Scientist: The target is an SRPBCC family protein from Halobacteriales: MGPSSGKDTAPIDYDVLDRLGHRLSGSERFESVEYRPDCAPNSVVLSFDLGYFPVEVERASLQIRWDENNDFSFQYTEHWKDGDHWECRWDCHPNTHSAREHFYSPPDVAPPGTDEPYSEDWRDVTVGILGKLDARIMGLWE

The starting nanobody, numbered sequentially along its chain, is: DVQLQESGGGLVQAGGSLRLSCAASGSVSDIPSMGWWRQAPGKEREFVARINKFGKIQLADSVKGRFTISIDSAENTLALQMNRLKPEDTAVYYCFAYSGRQYWGQGTQVTVSS

Predicted starting complex, target first:
């Protein structure tokens, strides 16, 4: 018997995670996809093809969680050969009467998160976030 | 799988120019980027230049203003135009691509005499 009135929690949407993994595994951006943990996954992790990055980037990944109430988390991480890293996260946090989204800027300079509107459709959210990542990655080139 | 073959190396006097070419064959339609690395005797390979499939370029500081990288997508041929060559540019030049893994050519010798 699950929580009868838990507004702040929901189970993982395994159908959305599976669809995300399948859709994104076909994207040229990624060289691999993993579901974590192996048993009863709660997230999908995509590793970027390093051909899209300057030589100084040694790895980059996108980790996605999606709940049945349409809360989500997309965490992008890139690691640079000099030991630096860059992270950005898009997530949705419910409150007592409405769903809100908070975006956090990169953690190297950790400014406050910003609220942005979002679609409840995982396809629309994913397209939007991938567009922002495409712009960042292209901006790493001169 | 991708196969890379370099050509255009040789001997040139300092201040001269050479054009290197790299022919790509196999599964070439979706290579995100291609480039050049070089290795001088007794040194580690060093990055020279890359171009991605969107036309964005990365050049090593040591070759900026002297080398130009381009790609002919109709012939799947990467080119490196090397101008104002210096003896320090003497190396074996390797064509390189990353598409899920690293692909390397066999290299072409460039020798710049004083």
């Amino acid at each position: 018997m699950g929580p009868s009135s838990g507004k702040d929690t929901a189970p993982i949407d395994y159908d959305v995670l599976d669809r995300l993994g399948h859709r994104l595994s076909g994207s040229e951006r990624f060289e691999s996809v993993e579901y974590r943990p192996d048993c009863a996954p709660n997230s999908v992790v995509l590793s970027f093809d390093l051909g899209y990055f300057p030589v100084e980037v040694e790895r980059a990944s996108l980790q996605i969680r999606w709940d049945e109430n349409n809360d989500f988390s997309f965490q992008y991480t890139e690691h640079w050969k000099d030991g630096d890293h860059w992270e950005c996260r898009w997530d949705c946090h419910p409150n007592t009467h409405s769903a809100r989204e908070h975006f956090y800027s990169p953690p190297d300079v950790a400014p406050p998160g910003t609220d942005e509107p979002y679609s409840e459709d995982w396809r629309d959210v994913t397209v939007g976030i991938l567009g922002k990542l495409d712009a960042r990655i292209m901006g790493l080139w001169e | 799988d991708v196969q890379l073959q370099e050509s255009g190396g040789g001997l040139v006097q300092a201040g001269g120019s050479l054009r290197l070419s790299c022919a790509a064959s196999g599964s070439v339609s979706d290579i995100p980027s291609m480039g050049w690395w070089r290795q001088a005797p007794g040194k580690e390979r060093e990055f020279v230049a890359r171009i991605n499939k969107f036309g964005k370029i990365q050049l090593a500081d040591s070759v900026k203003g002297r080398f130009t990288i381009s790609i002919d997508s109709a012939e799947n041929t990467l080119a490196l135009q090397m101008n104002r060559l210096k003896p320090e540019d003497t190396a074996v030049y390797y064509c390189f691509a990353y598409s899920g893994r690293q692909y390397w050519g066999q290299g072409t010798q460039v020798t710049v005499s004083s």

Colleague: Every structure and outcome here is a computed prediction, with no experimental confirmation.

Scientist: Would P32Y with R50E in the binder disrupt binding to the target?

Colleague: Yes, predicted binding is severely disrupted. In the starting design, P32 rests against target G51 and Y52, while R50 hydrogen-bonds to the target backbone at G51 and F53 and lies against W141. The mutant has no reliable placement, and neither substitution can be blamed alone. The starting design remains the template, the best so far on which each mutant is built.

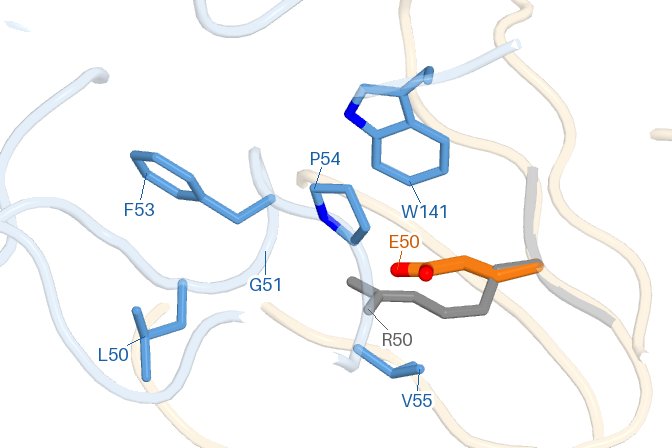
R50E laid onto the template's pose near target G51, F53 and W141, with the old side chain gray, the new one orange and target residues blue. Throughout, dashed lines are the polar contacts of just the one model drawn; some don't hold up in repeat predictions, and the text doesn't count them.

Scientist: Is the S33N mutant worse at binding than the template?

Colleague: Yes, it is predicted to be far worse. Binder S33 hydrogen-bonds to the backbone of target G51, and with asparagine no convincing complex emerges. Asparagine can also form hydrogen bonds, so I infer that serine's small size or exact reach matters here.

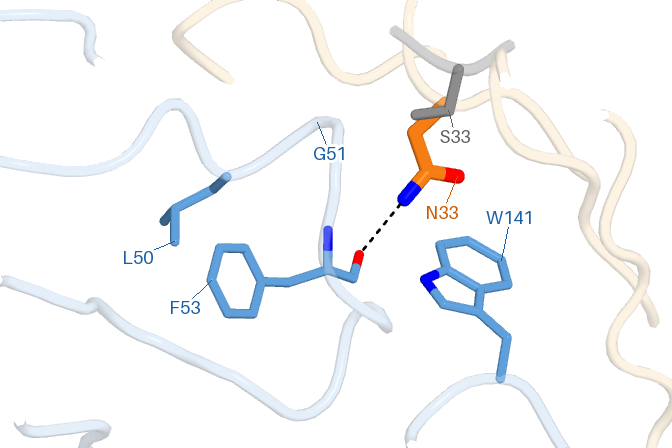
S33N beside target L50, G51, F53 and W141.

Scientist: How would you rate P32V with G100A: helps, hurts, or neutral?

Colleague: It hurts predicted binding. V32 still meets target G51 and Y52, and A100 keeps the backbone hydrogen bond to target D49. Elsewhere, binder R50 gains a bond to the backbone of target L50, while binder Y98 loses one to target E31. That exchange doesn't clearly explain the decline.

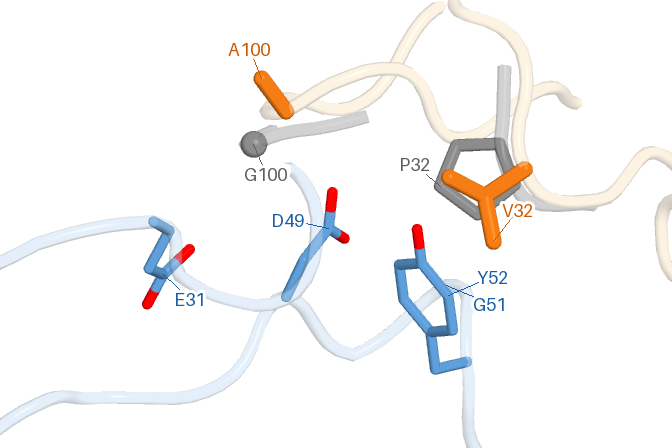
P32V and G100A with target E31, D49, G51 and Y52.

Scientist: Does R50P with F54Y weaken the interaction?

Colleague: Yes, the modelled interaction weakens greatly, leaving no dependable pose. Proline cannot reproduce R50's bonds to the target backbone and may distort the binder's strand. Tyrosine adds a hydroxyl to the ring that contacts target M138. Either could contribute.

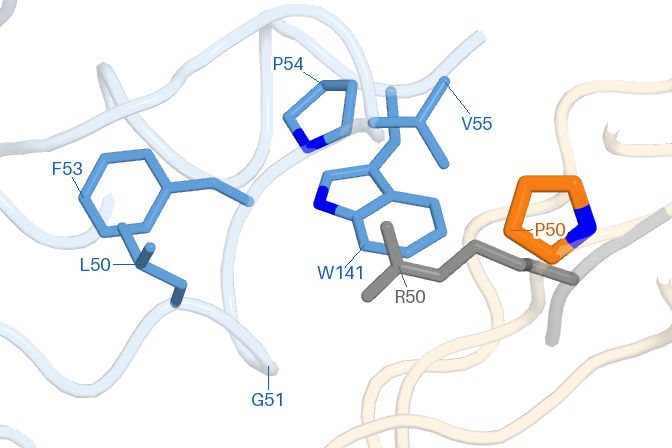
R50P laid onto the template's pose, near target G51, F53 and W141.

Scientist: Would S99T with G100D disrupt binding?

Colleague: Yes, severely, with no trustworthy complex predicted. In the template, S99 only grazes target D49, while the backbone of G100 hydrogen-bonds to it. Aspartate might be repelled by the target's acidic D49 and E31, though its effect isn't separated from that of threonine.

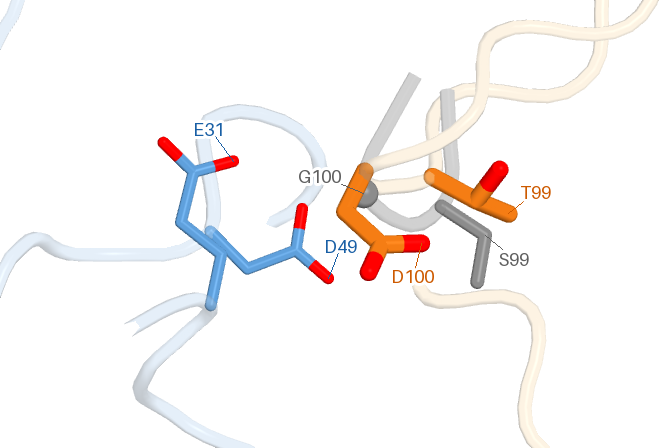
S99T and G100D near target E31 and D49.

Scientist: Is the mutant with N52F and Q58I a worse binder than the template?

Colleague: Yes, it is predicted to be worse, and it docks differently. Binder N52 lies against target W141, whereas F52 meets target Y52 and M138. Binder Q58 touches target P54 and W141 and hydrogen-bonds to E56 and the V55 backbone. Isoleucine's side chain cannot make those bonds and finds no lasting contact, which may contribute to the shift.

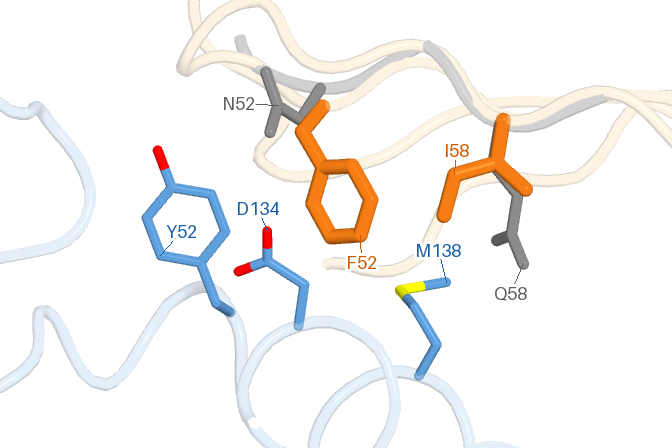
N52F and Q58I with target Y52, D134 and M138, the old binder laid onto the new pose.

Scientist: Rate K56R with I57Y: helps, hurts, or neutral?

Colleague: It helps predicted binding, and both substitutions enter the template. R56 keeps lysine's contacts with target M138 and W141, reaches E142, and hydrogen-bonds to the backbones of W141 and E142. Where I57 only brushes the target, Y57 lies against E142 and makes a backbone-to-backbone bond with it. Binder D30 also gains contact with target E28, while binder Q58 loses target W141. A better grip on the target's C-terminal end probably explains the pair's gain.

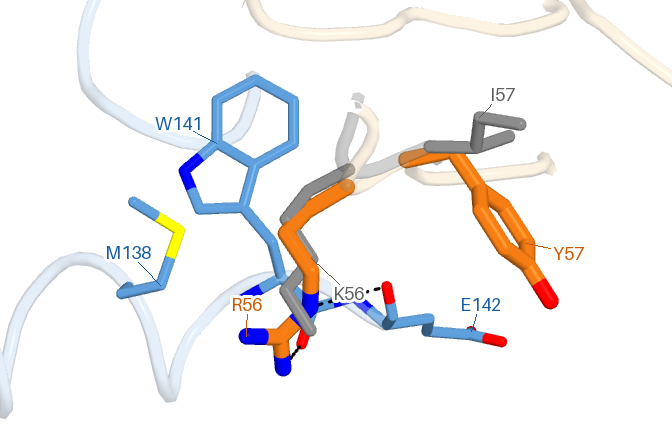
K56R and I57Y with target M138, W141 and E142.

Scientist: Does P32T with G100S weaken the interaction?

Colleague: Yes, the predicted interaction weakens. T32 keeps the contacts with target G51 and Y52 and adds a hydrogen bond to D49, but S100 loses the backbone bond to D49 and only skims it and E31. Among other shifts, binder F54 gains target Y52 and binder D30 leaves target E28. The new contacts may not make up for the looser CDR3.

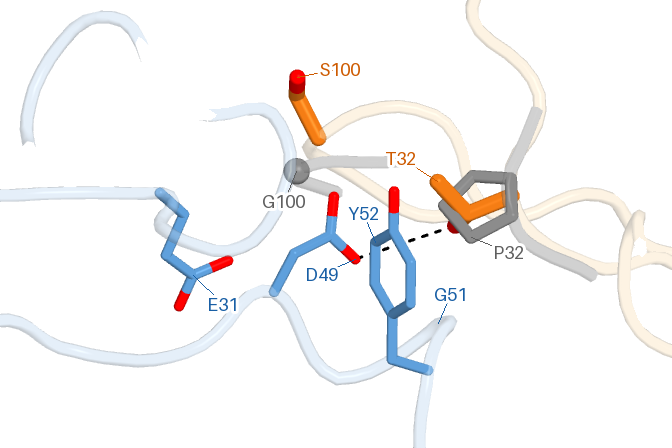
P32T and G100S with target E31, D49, G51 and Y52.

Scientist: Would G100R disrupt binding?

Colleague: No, it enhances predicted binding and joins the template. R100 retains the backbone bond to target D49, while its side chain lies along E31 and hydrogen-bonds to the F30 backbone. A long, positive side chain plausibly suits this acidic patch. The gain comes even though binder Y98 loses its bond to target E31, so that bond appears dispensable.

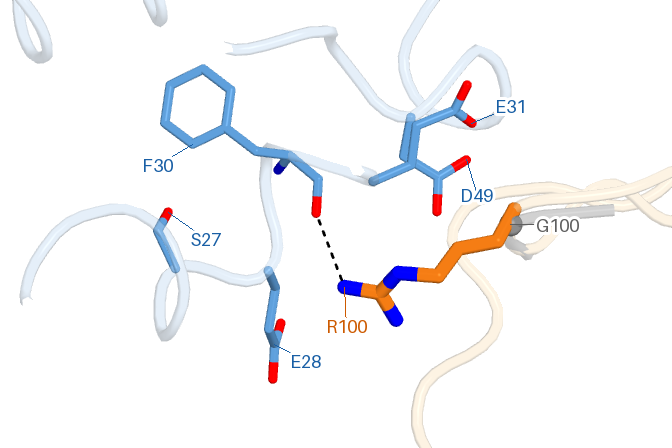
G100R among target S27, E28, F30, E31 and D49.

Scientist: Is the K53Y mutant worse at binding than this template?

Colleague: Yes, it is computed to be worse. Binder K53 forms a salt bridge with target E28 and both touches and hydrogen-bonds to target Y52. Tyrosine keeps only a glancing contact with Y52, and binder F54 loses that residue too, although binder Y98 regains its bond to target E31. Lysine's flexible, charged side chain seems better able to engage both neighbors.

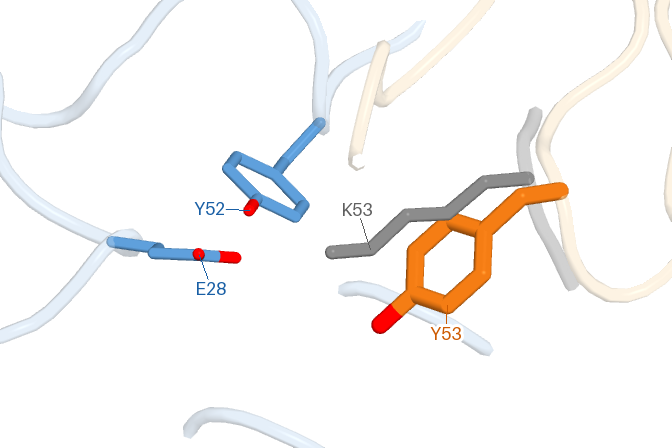
K53Y beside target E28 and Y52.

Scientist: Does F54P help, hurt, or come out neutral?

Colleague: Neutral in the prediction, so the template keeps F54. The proline still meets target M138 but gives up target Y52. Binder K53 loses its salt bridge to target E28, while binder Y98 recovers its bond to target E31. Apparently neither the aromatic ring nor that salt bridge is indispensable here.

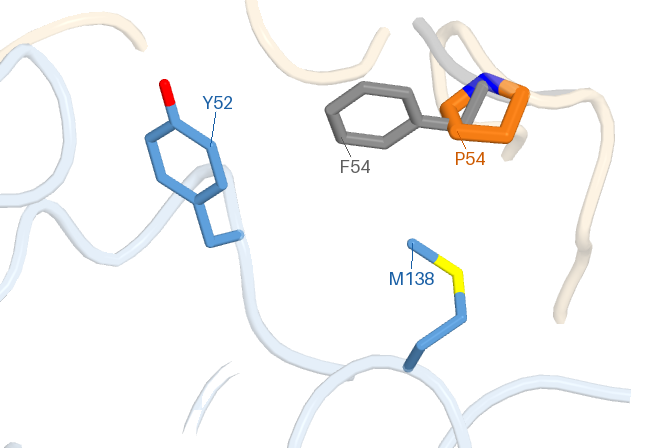
Binder F54P with target Y52 and M138.

Scientist: Does D30S weaken the interaction?

Colleague: No, the modelled interaction is essentially unaffected, and D30 stays. The aspartate sits near target E28, another negative charge, while serine hardly reaches it. Binder F54 also loses contact with target Y52. Removing the like charge brings no clear benefit, suggesting that any repulsion is mild.

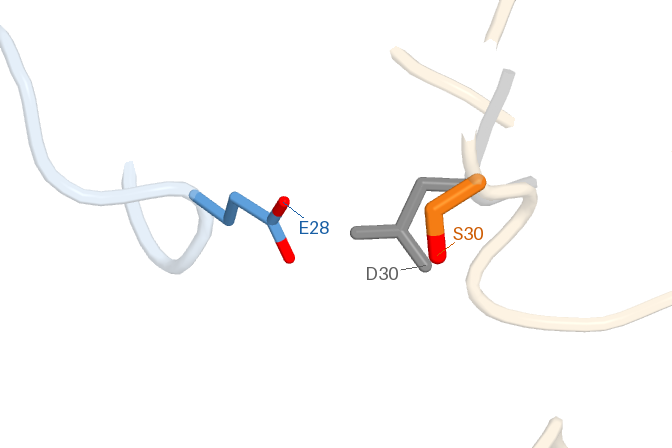
D30S beside target E28.

Scientist: Would S33Y with Y98T disrupt binding?

Colleague: Yes, predicted binding falls sharply, and no credible pose remains. Binder S33 bonds to the backbone of target G51, and binder Y98 covers target D49, L50 and G51. The pair may crowd one part of this patch while uncovering another, but their shares are unknown.

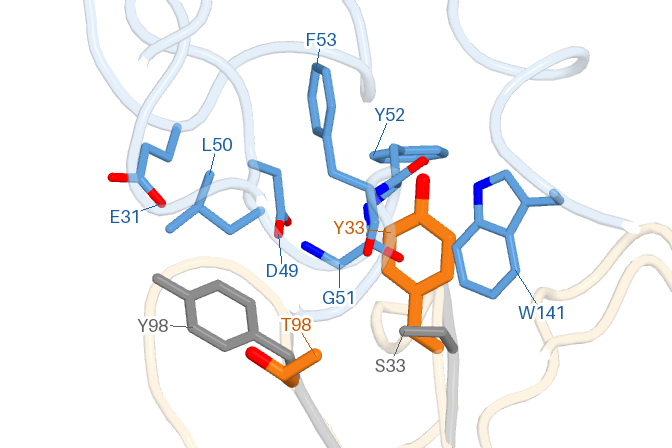
S33Y and Y98T laid onto the template's pose, around target D49, L50, G51 and Y52.

Scientist: Is the mutant with F54V and R100S worse at binding than the template?

Colleague: Yes, far worse by prediction. V54 keeps target M138 but loses target Y52. S100 holds the backbone bond to target D49 but gives up F30 and E31, and binder Y98 comes away from target D49 and L50. Since proline is tolerated at binder position 54, I suspect the CDR3 losses, though valine isn't tested alone.

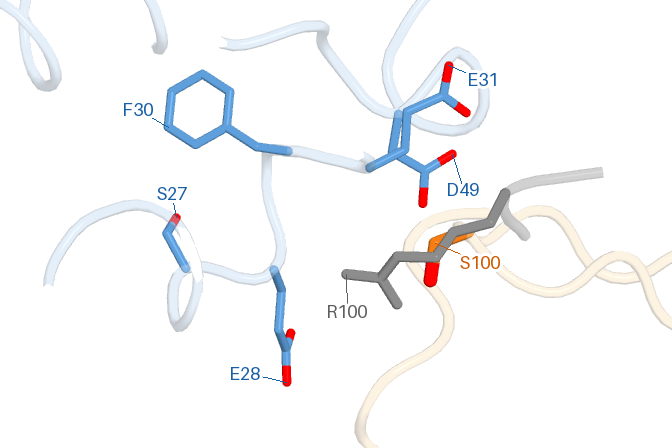
R100S among target S27, E28, F30, E31 and D49.

Scientist: Rate S33F with Y57S: helps, hurts, or neutral?

Colleague: It hurts greatly, with no reliable complex predicted. Phenylalanine removes the hydroxyl of S33, the residue that bonds to target G51, and S57 lacks the ring of the tyrosine that rests on target E142. This fits a need for a small residue at binder position 33, although Y57S may add to the damage.

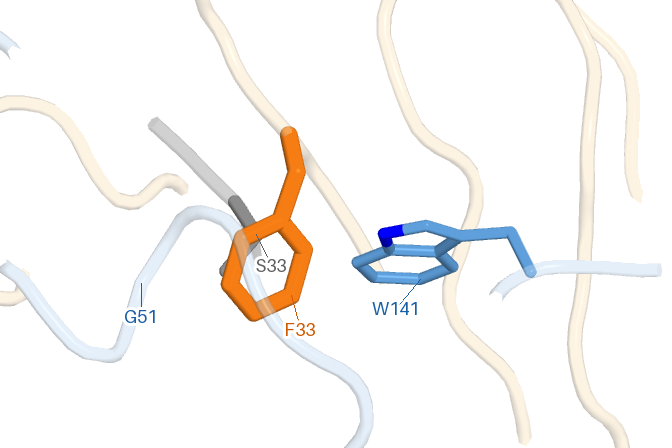
S33F near target G51 and W141.

Scientist: Does R50S with Q102E weaken the interaction?

Colleague: No, the predicted interaction tightens, and both substitutions join the template. R50 bonds to the backbone of target F53 and leans on W141, whereas S50 only grazes W141. Binder position 102 has no persistent target contact before or after, and binder F54 loses target Y52. The contacts don't explain this gain, and neither substitution can take the credit alone. They do show that the earlier failures with R50E and R50P needn't mean arginine is required.

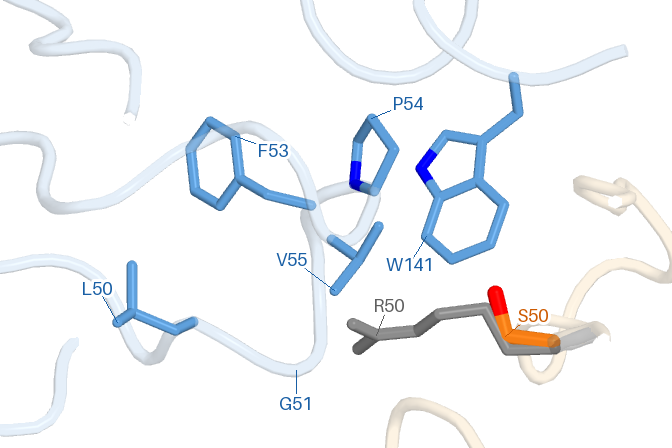
R50S near target G51, F53, P54 and W141.

Scientist: Would Y57F disrupt binding?

Colleague: No, predicted binding looks undisturbed, and the template keeps Y57. Phenylalanine preserves both the packing against target E142 and the backbone-to-backbone bond, so the tyrosine hydroxyl seems to add little.

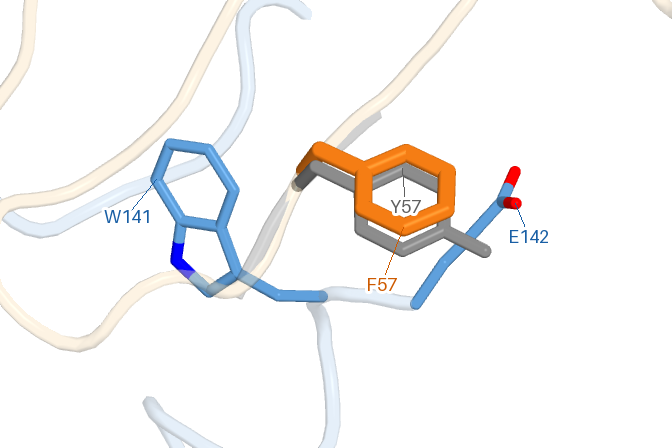
Y57F beside target W141 and E142.

Scientist: Is the mutant with N52W and R56H worse at binding than the template?

Colleague: Yes, it is predicted to be far worse and cannot be placed with confidence. Binder N52 sits against target W141, where tryptophan may be too bulky. Histidine is shorter than arginine and mostly uncharged, so it may miss R56's contacts across target M138, W141 and E142. The two effects can't be separated.

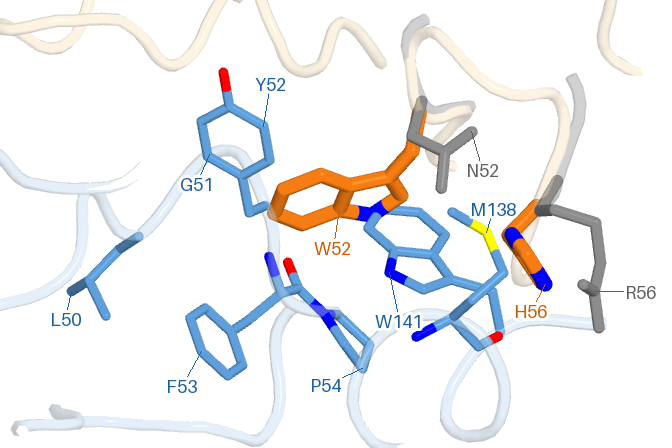
N52W and R56H laid onto the template's pose, near target Y52, M138 and W141.

Scientist: Which design comes out best overall?

Colleague: The one carrying R50S, K56R, I57Y, G100R and Q102E. It is predicted to bind far better than the starting design, with a confidently modelled interface. Its sequence is: DVQLQESGGGLVQAGGSLRLSCAASGSVSDIPSMGWWRQAPGKEREFVASINKFGRYQLADSVKGRFTISIDSAENTLALQMNRLKPEDTAVYYCFAYSRREYWGQGTQVTVSS

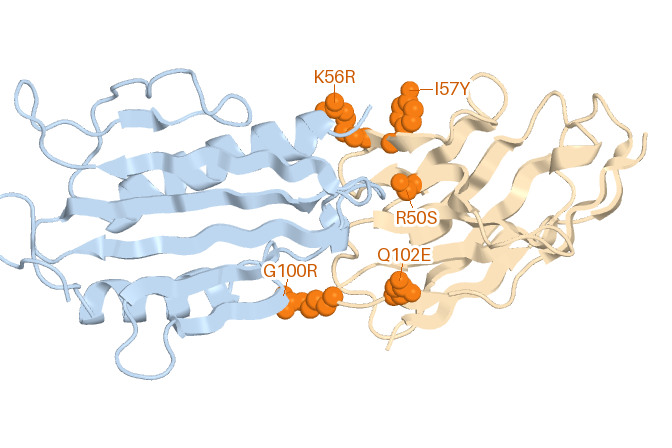
The whole final complex, with the target pale blue, the binder pale orange and the side chains that differ from the start as orange spheres.

Scientist: What does this target want from a binder?

Colleague: The predictions favor a close fit around target D49 to Y52, supplied by binder P32, a small hydrogen-bonding S33 and an aromatic Y98. Near the target's acidic E28, E31 and D49, they favor long, positive side chains, with single substitutions supporting both K53 and R100. At target M138, W141 and E142, they favor R56 together with an aromatic residue at binder position 57. Binder W37 and F47 cover target V55, though neither is varied, and polar Q58 bonds to target V55 and E56.

Binder positions 30 and 54 allow some change, and position 50 accepts serine alongside Q102E. The clearest things to avoid are enlarging S33 and replacing K53 with tyrosine. On the less certain evidence of paired substitutions, the predictions also disfavor replacing P32, Q58 or Y98, putting a bulky aromatic at binder position 52, using glutamate or proline at 50, and placing a short or acidic side chain at 100.